Computed interface changes in a minibinder against a FimD/PapC C-terminal domain

The target was the FimD/PapC C-terminal domain-containing protein from Enterobacterales, a family whose members help assemble pili at the bacterial outer membrane. The binder was a 75-residue minibinder. Structures and binding effects alike were computed by a structure prediction model that scored the interface; none was measured.

Target sequence: MPDNAEAVQSTQYATLTEGAIGYRKFNVIEGQKILATITLADNSYPPFGASVTNKSNKEVGIVSDKGFVYLAGINPLESLDVLWGDDTRCHIQLPEKIDGTMANVMLLPCK

Starting design: SAVRETFPLPPITLDDGTVIEMKLRIRQDGDEEVPELLAAALHGGEVIYVSDARVRSFADLREALFRIRDEVRAR

Predicted structure:
């Protein structure tokens, strides 16, 4: 089972350096997949359609109703941003243990 | 075409109590895998709307989420 970054890195460069890089296949996303609820500091939610991105500017989720989000391609301790509108954003610090399911949705504060 | 994988998604709940249940399904279409967003809206225990949409990216998913919510609201 390859877990080194070199194979991922070369595929990334070959497919992501051009105008076609906006197209990503869900079914081949590496990393973990979880269900989560994102909350803001005032206990409200990011708006429906807000984008969740990682430090590589890859989109890893879209916020639906009540802060619910399907996150894919995330890793422990990773930093994420939630973005909406022109300039509104908040930050999520993922914990070391990531385990969100439909029965036990993970709560993620966004600051 | 064969279904290879299905992921449940959190529902959308509208103010009138309508619940839009959703899932991602990976379907084999010829030689390629095609992710789809499946949705069914339920009101009073009755299915009042169904939809499927091909979603090849998070941008496609965003568009489908807005469309489904808006179409159900318009009913």
């Amino acid at each position: 089972m390859p877990d080194n970054a070199e194979a991922v890195q070369s595929t990334q460069y070959a497919t992501l350096t051009e105008g076609a890089i906006g197209y990503r296949k869900f079914n081949v996303i590496e990393g973990q997949k979880i269900l989560a609820t994102i909350t803001l500091a005032d206990n409200s939610y990011p708006p429906f359609g807000a984008s969740v991105t990682n430090k590589s500017n890859k989109e890893v989720g879209i916020v639906s109703d009540k802060g619910f989000v399907y996150l894919a391609g995330i890793n422990p301790l990773e930093s994420l941003d939630v973005l909406w509108g022109d300039d509104t954003r908040c930050h999520i610090q993922l914990p070391e243990k990531i385990d969100g399911t439909m029965a036990n949705v993970m709560l993620l504060p966004c600051k | 075409s064969a279904v290879r994988e299905t992921f449940p998604l959190p529902p959308i709940t509208l103010d009138d109590g309508t619940v839009i249940e959703m899932k991602l399904r990976i379907r084999q279409d010829g030689d390629e895998e095609v992710p789809e967003l499946l949705a069914a809206a339920l009101h009073g225990g009755e299915v009042i709307y169904v939809s499927d949409a091909r979603v090849r990216s998070f941008a496609d998913l965003r568009e489908a989420l807005f469309r489904i919510r808006d179409e159900v609201r318009a009913r």

The starting design met the target through its N-terminal segment and one face of helix 1. In the N-terminal segment, Phe7 packed on target Lys33, Pro8 on Met102, Leu9 on Tyr70, Pro10 on Leu35 and Phe68, and Ile12 on Phe48 and Asp65, while the backbone of Thr13 hydrogen-bonded to Asp65. Leu24, on strand 3, also packed on Tyr70. On the helix, Phe58 lay against target Glu59, Val60, Gly61 and Ile62, and Leu65, Phe66 and Arg69 all met Phe48. Leu65 also reached Ile62, and Phe66 reached Gly49. Arg62 combined a salt bridge to Glu59, a side-chain hydrogen bond to the backbone of Gly49 and packing on Ile62.

The first candidate carried the mutation Phe7 to Ile, on strand 1, where the phenylalanine had packed on the target's Lys33. It came out ahead in the prediction and became the current lead. In a shifted pose, Ile7 packed on target Tyr70 instead. A likely reason is that a nonpolar side chain gained more from an aromatic partner than from a charged lysine.

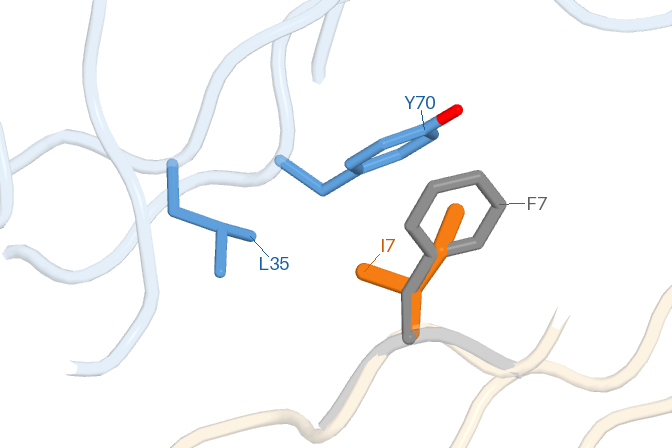
Close-up of Phe7 to Ile with target residues Leu35 and Tyr70; the old side chain is gray, the new one orange and the target blue. These views use one predicted model apiece and draw its polar contacts as dashes; the text goes by what most predictions agree on, which may be fewer bonds.

Next, Pro35 to Val was made on strand 4, where the proline had packed on target Phe26. This candidate scored below the current lead, which was kept. Val35 still packed on Phe26 in a slightly moved pose, so the contacts do not explain the loss.

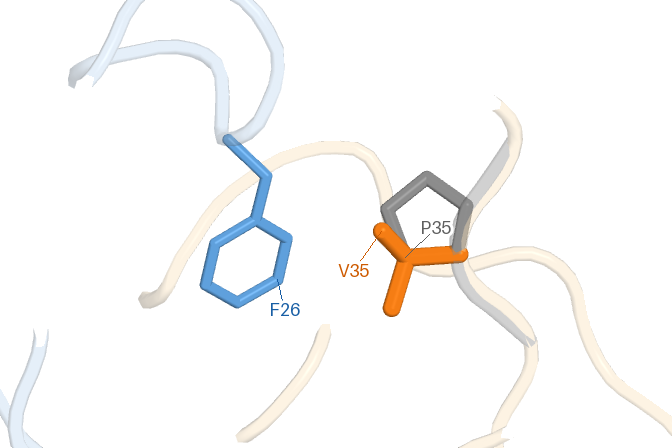
Close-up of Pro35 to Val, with target residue Phe26.

Another candidate combined four mutations: Ile26 to Val on strand 3, Asp31 to Pro in a loop, Pro35 to Val on strand 4 and Ala53 to Ser on strand 5. Pro35 had packed on target Phe26; the other three had no steady contact with the target. The set was predicted to be very helpful, scoring far above the current lead and replacing it. Val26 now packed on target Ile29, and Val35 on Phe26, Val28 and Ile29. Elsewhere, Ile7 gained Lys33, while Val55 and Phe58 gained Val28. The added nonpolar contact probably contributed, but the four mutations cannot be separated, and valine at position 35 had fared worse when introduced alone.

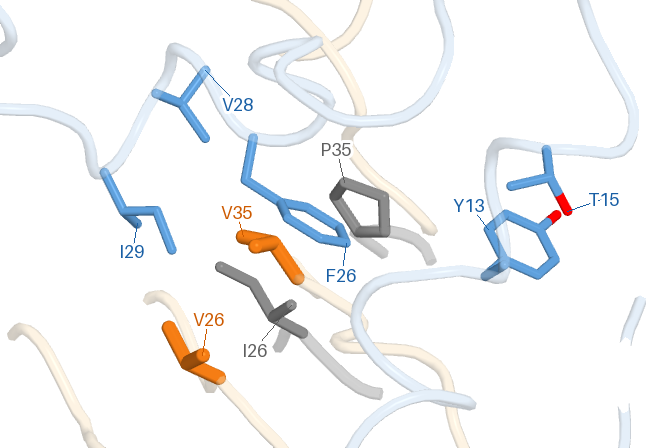
Close-up of Pro35 to Val and Ile26 to Val, with target residues Tyr13, Thr15, Phe26, Val28 and Ile29.

Ala2 to Arg was then tried near the start of strand 1, at a residue without steady target contact. The mutation was expected to reduce affinity, and the current lead stood. Arg2 found no partner either. The pose shifted, with Phe58 gaining target Phe26 but losing Tyr70, and Val35 losing Ile29. Those lost contacts may account for the drop, though why a distant arginine would cause them is unclear.

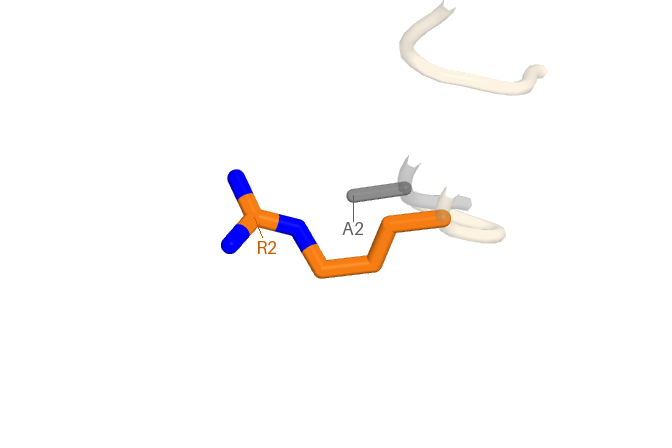
Close-up of Ala2 to Arg, where no target residue is close enough to be drawn.

On helix 1, Phe66 to Trp replaced a ring that had packed on target Phe48 and Gly49. The candidate scored far below the current lead and was set aside. Trp66 kept both contacts, but the pose moved: Phe58 gained Phe26 and Ile29, while Ile7 lost Lys33, Val26 lost Ile29 and Val35 lost Val28. The larger tryptophan may have been too bulky for this spot.

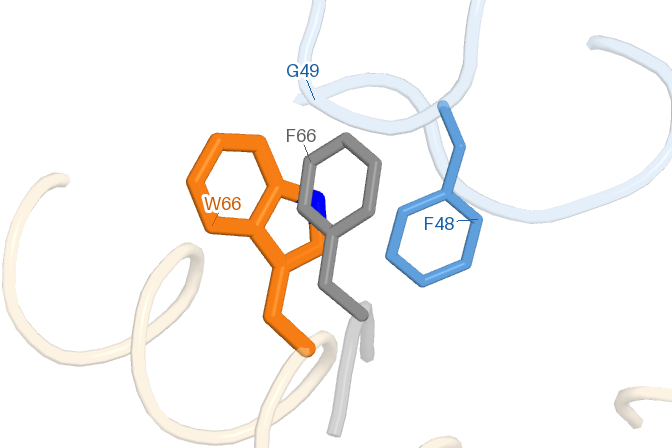
Close-up of Phe66 to Trp, with target residues Phe48 and Gly49.

Attention moved to Phe58, also on helix 1, with the mutation Phe58 to Val. In the current lead this phenylalanine packed on eight target residues: Asn27, Val28, Glu59, Val60, Gly61, Ile62, Tyr70 and Ala72. Valine was predicted to be severely harmful, and the lead was unchanged. The model could not place the variant reliably, so no new contacts can be described. Valine is much smaller than phenylalanine and probably could not fill the same space.

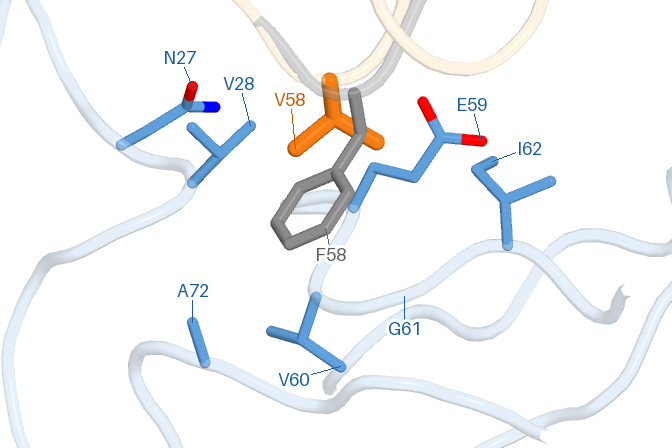
Close-up of Phe58 to Val, with target residues Asn27, Val28, Glu59, Val60, Gly61, Ile62 and Ala72.

Phe58 to Glu put a charged side chain in place of the same broadly packed ring. It too was expected to reduce affinity greatly, leaving the current lead in place, and again no dependable pose emerged. A negative charge is a poor match for a largely nonpolar patch that also includes the target's own acidic Glu59.

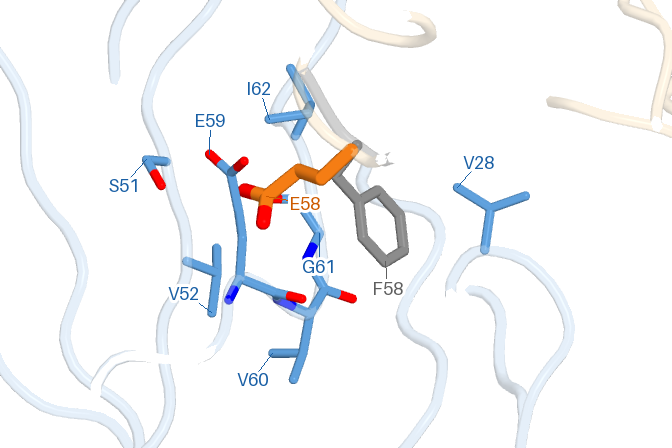
Close-up of Phe58 to Glu, with target residues Val28, Ser51, Val52, Glu59, Val60, Gly61 and Ile62.

A four-mutation candidate joined Glu5 to Ile, Asp31 having already become proline, with Pro31 to Val, Phe58 to Arg and Phe66 to His. Glu5 had only come near target Lys33, and Pro31 had touched nothing; Phe58 held its wide patch, and Phe66 packed on Phe48 and Gly49. The combination came out far behind in the prediction and was not carried forward. Its placement was too uncertain to read contacts from. Swapping two aromatic rings for more polar side chains probably hurt, but the share of each mutation is unknown.

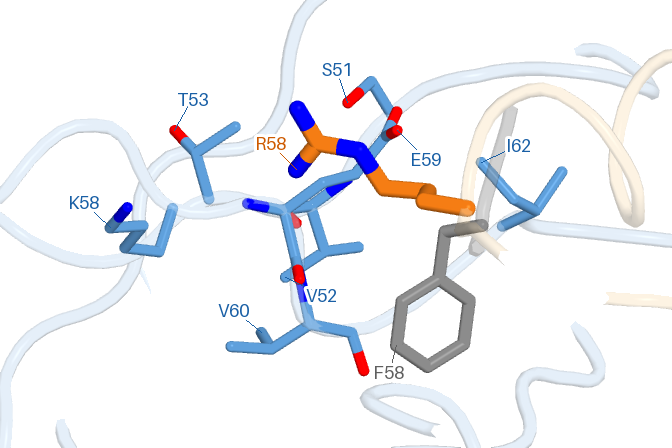
Close-up of Phe58 to Arg, with target residues Ser51, Val52, Thr53, Lys58, Glu59, Val60 and Ile62.

Leu24 to His, Glu32 to Tyr, Arg62 to Ile and Phe66 to Val were also made together. Leu24 had packed on target Tyr70, and Glu32 had no steady contact. Arg62 had its salt bridge with Glu59, its hydrogen bond to the Gly49 backbone and its packing on Ile62; Phe66 sat on Phe48 and Gly49. This candidate scored far below the lead, which was retained, and the model gave no trustworthy arrangement. Isoleucine cannot form the charged and hydrogen-bonded contacts of arginine, one plausible cause among four changes.

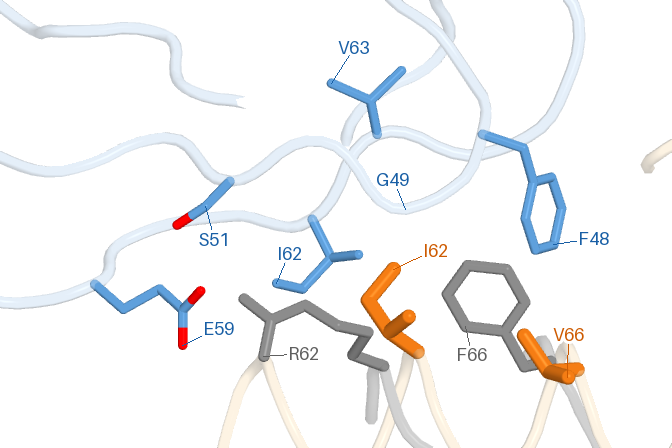
Close-up of Arg62 to Ile and Phe66 to Val, with target residues Phe48, Gly49, Ser51, Glu59, Ile62 and Val63.

Phe58 to Tyr was a gentler change, keeping the aromatic ring at the position that touched eight target residues. It was nonetheless predicted to be strongly harmful, and the current lead remained. The interface could not be modelled with confidence. The added hydroxyl, which is polar and takes up room, may not have suited the tightly packed patch.

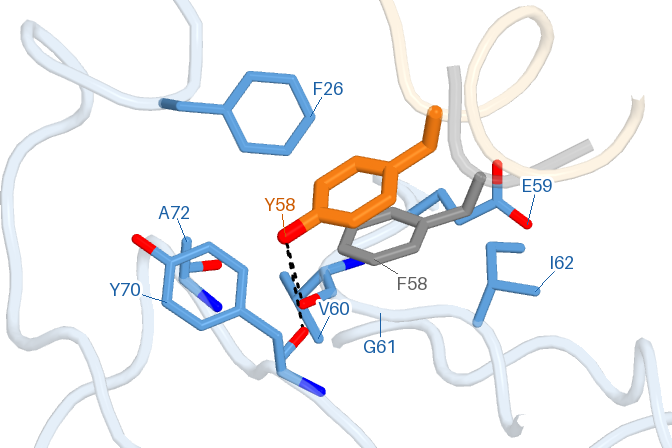
Close-up of Phe58 to Tyr, with target residues Phe26, Glu59, Val60, Gly61, Ile62, Tyr70 and Ala72.

The following candidate held Pro11 to His, Leu24 to Ile, Glu33 to Phe and Val35 to Ile. Pro11 had lain near target Asp65 and Glu33 near Phe26 and Ile29, both only marginally; Leu24 packed on Tyr70, and Val35 on Phe26, Val28 and Ile29. Together they were expected to cut affinity sharply, and none was kept. With no reliable pose and four simultaneous changes, the cause cannot be assigned.

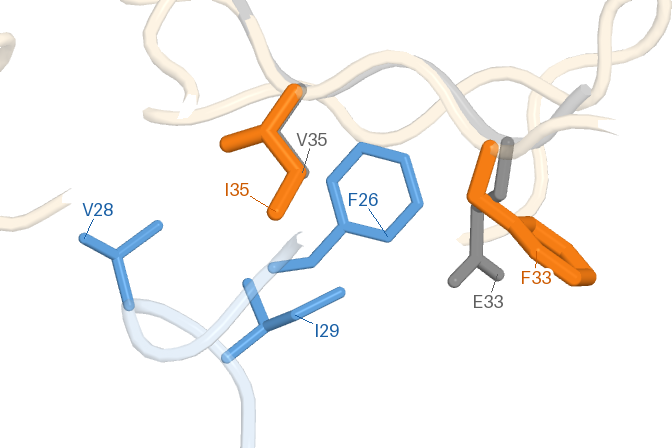
Close-up of Val35 to Ile and Glu33 to Phe, with target residues Phe26, Val28 and Ile29.

Glu32 to Gly, on strand 4, altered a residue that had no steady contact with the target. The candidate nevertheless fell far behind the current lead, which was kept. Gly32 made no contact itself. In the shifted pose Val55 and Phe58 gained target Phe26, while Ile7 lost Lys33, Val26 lost Ile29 and Val35 lost Val28. The effect was therefore indirect, and the contacts do not fully explain its size.

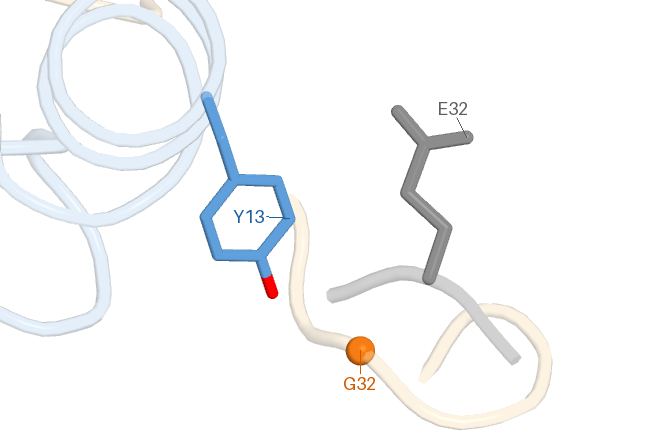
Close-up of Glu32 to Gly, with target residue Tyr13.

Phe66 to Asn exchanged the ring on target Phe48 and Gly49 for a small polar side chain. It was predicted to be very harmful, and the lead did not change. Asn66 still met Phe48 but no longer Gly49, and the binder adopted a different pose. Loss of nonpolar, aromatic surface is the likely reason.

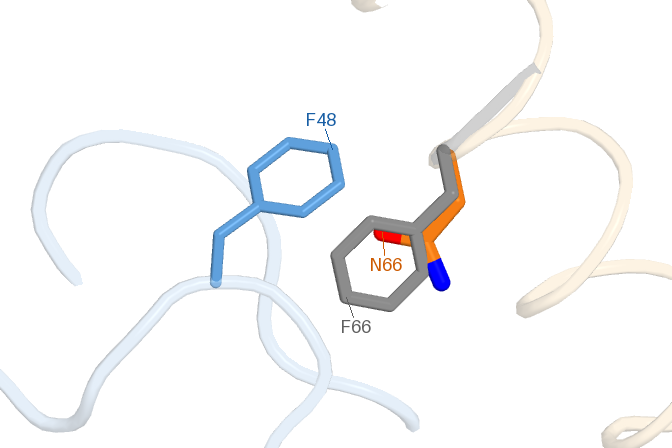
Close-up of Phe66 to Asn, with target residue Phe48.

Leu65 to Met, one helix position earlier, changed a side chain that had packed on target Phe48 and Ile62. This candidate scored above the current lead and took its place. Met65 kept both contacts and added Ser64. Elsewhere, Glu5 formed a salt bridge with Arg24, Ile7 gained Ile29 and Pro10 gained Val69, while Pro8 lost Met102, Ile12 lost Asp65 and Val35 lost Val28. Methionine's longer nonpolar side chain probably helped it reach further.

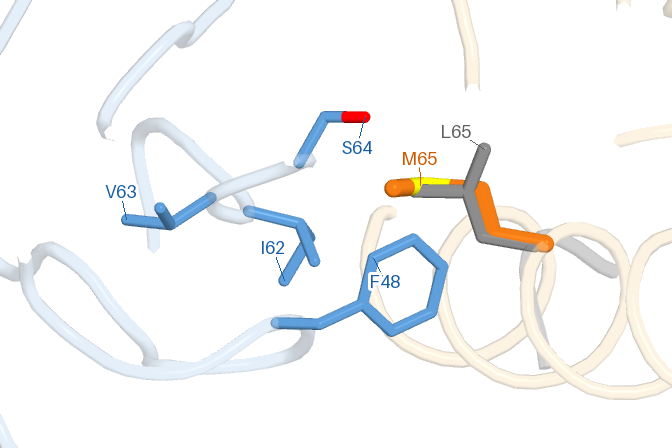
Close-up of Leu65 to Met, with target residues Phe48, Ile62, Val63 and Ser64.

Arg56 to Ala was made in the loop before helix 1, where the arginine had packed on target Phe26. The mutation was predicted to be essentially harmless, about level with the current lead, which was retained. Ala56 still packed on Phe26, though Val55 lost Val28 and Phe58 lost Asn27. The arginine's length and charge apparently mattered little here.

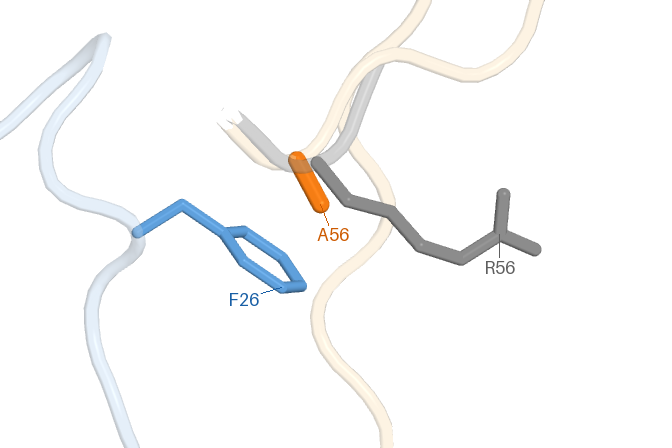
Close-up of Arg56 to Ala, with target residue Phe26.

One further candidate combined Pro11 to Asp, Thr13 to Ile, Leu24 to Ile and Glu33 to Met. In the current lead, Pro11 packed on target Phe68 and its backbone hydrogen-bonded to Ser64; the backbone of Thr13 bonded to Asp65, Leu24 packed on Tyr70, and Glu33 formed a salt bridge with Arg24. The set came out far behind in the prediction and was dropped, with no dependable pose. Methionine cannot replace the charge of Glu33, which may have contributed, but no single mutation can be blamed.

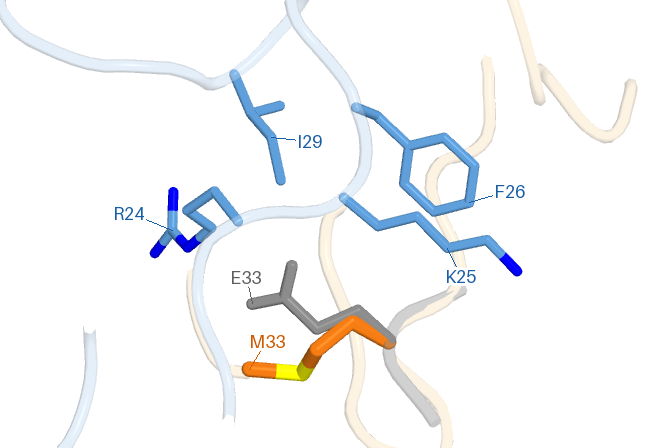
Close-up of Glu33 to Met, with target residues Arg24, Lys25, Phe26 and Ile29.

The best design was therefore the lead containing Phe7 to Ile, Ile26 to Val, Asp31 to Pro, Pro35 to Val, Ala53 to Ser and Leu65 to Met. It scored far above the starting design, with a confidently predicted interface.

Best design: SAVRETIPLPPITLDDGTVIEMKLRVRQDGPEEVVELLAAALHGGEVIYVSDSRVRSFADLREAMFRIRDEVRAR

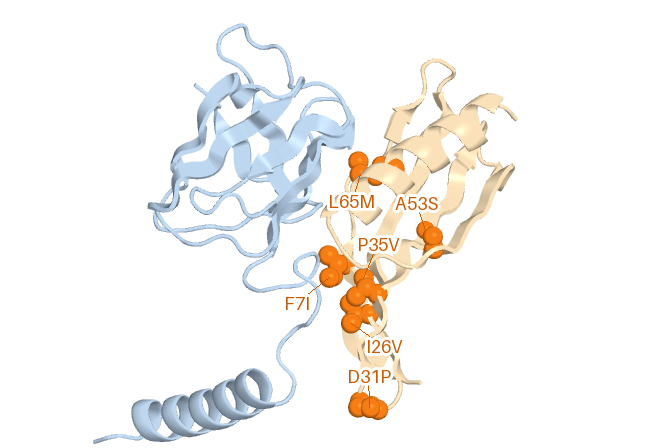
The whole final complex, with the target pale blue, the binder pale orange and the side chains that differ from the start shown as orange spheres.

For this target, the predictions favored a nonpolar helix face with one well-placed charge. Position 58 carried the broadest contact and called for phenylalanine: valine, glutamate and tyrosine each failed alone, and arginine failed within a set. Position 66 likewise favored phenylalanine against Phe48 and Gly49, since tryptophan and asparagine each scored far lower. Position 65 suited a long, nonpolar methionine, and position 7 preferred isoleucine to phenylalanine. Valines at 26 and 35 accompanied a large gain near target Phe26, Val28 and Ile29, but only as part of a set. Arg62, facing Glu59, and Glu5 and Glu33, facing Arg24, looked worth keeping for their charge, as did Leu24 for its packing on Tyr70, although these were replaced only in combinations. Position 56 tolerated alanine. The predictions advised against polar or undersized side chains at 58 and 66, and against assuming that residues without contacts are free to change, as Ala2 to Arg and Glu32 to Gly showed.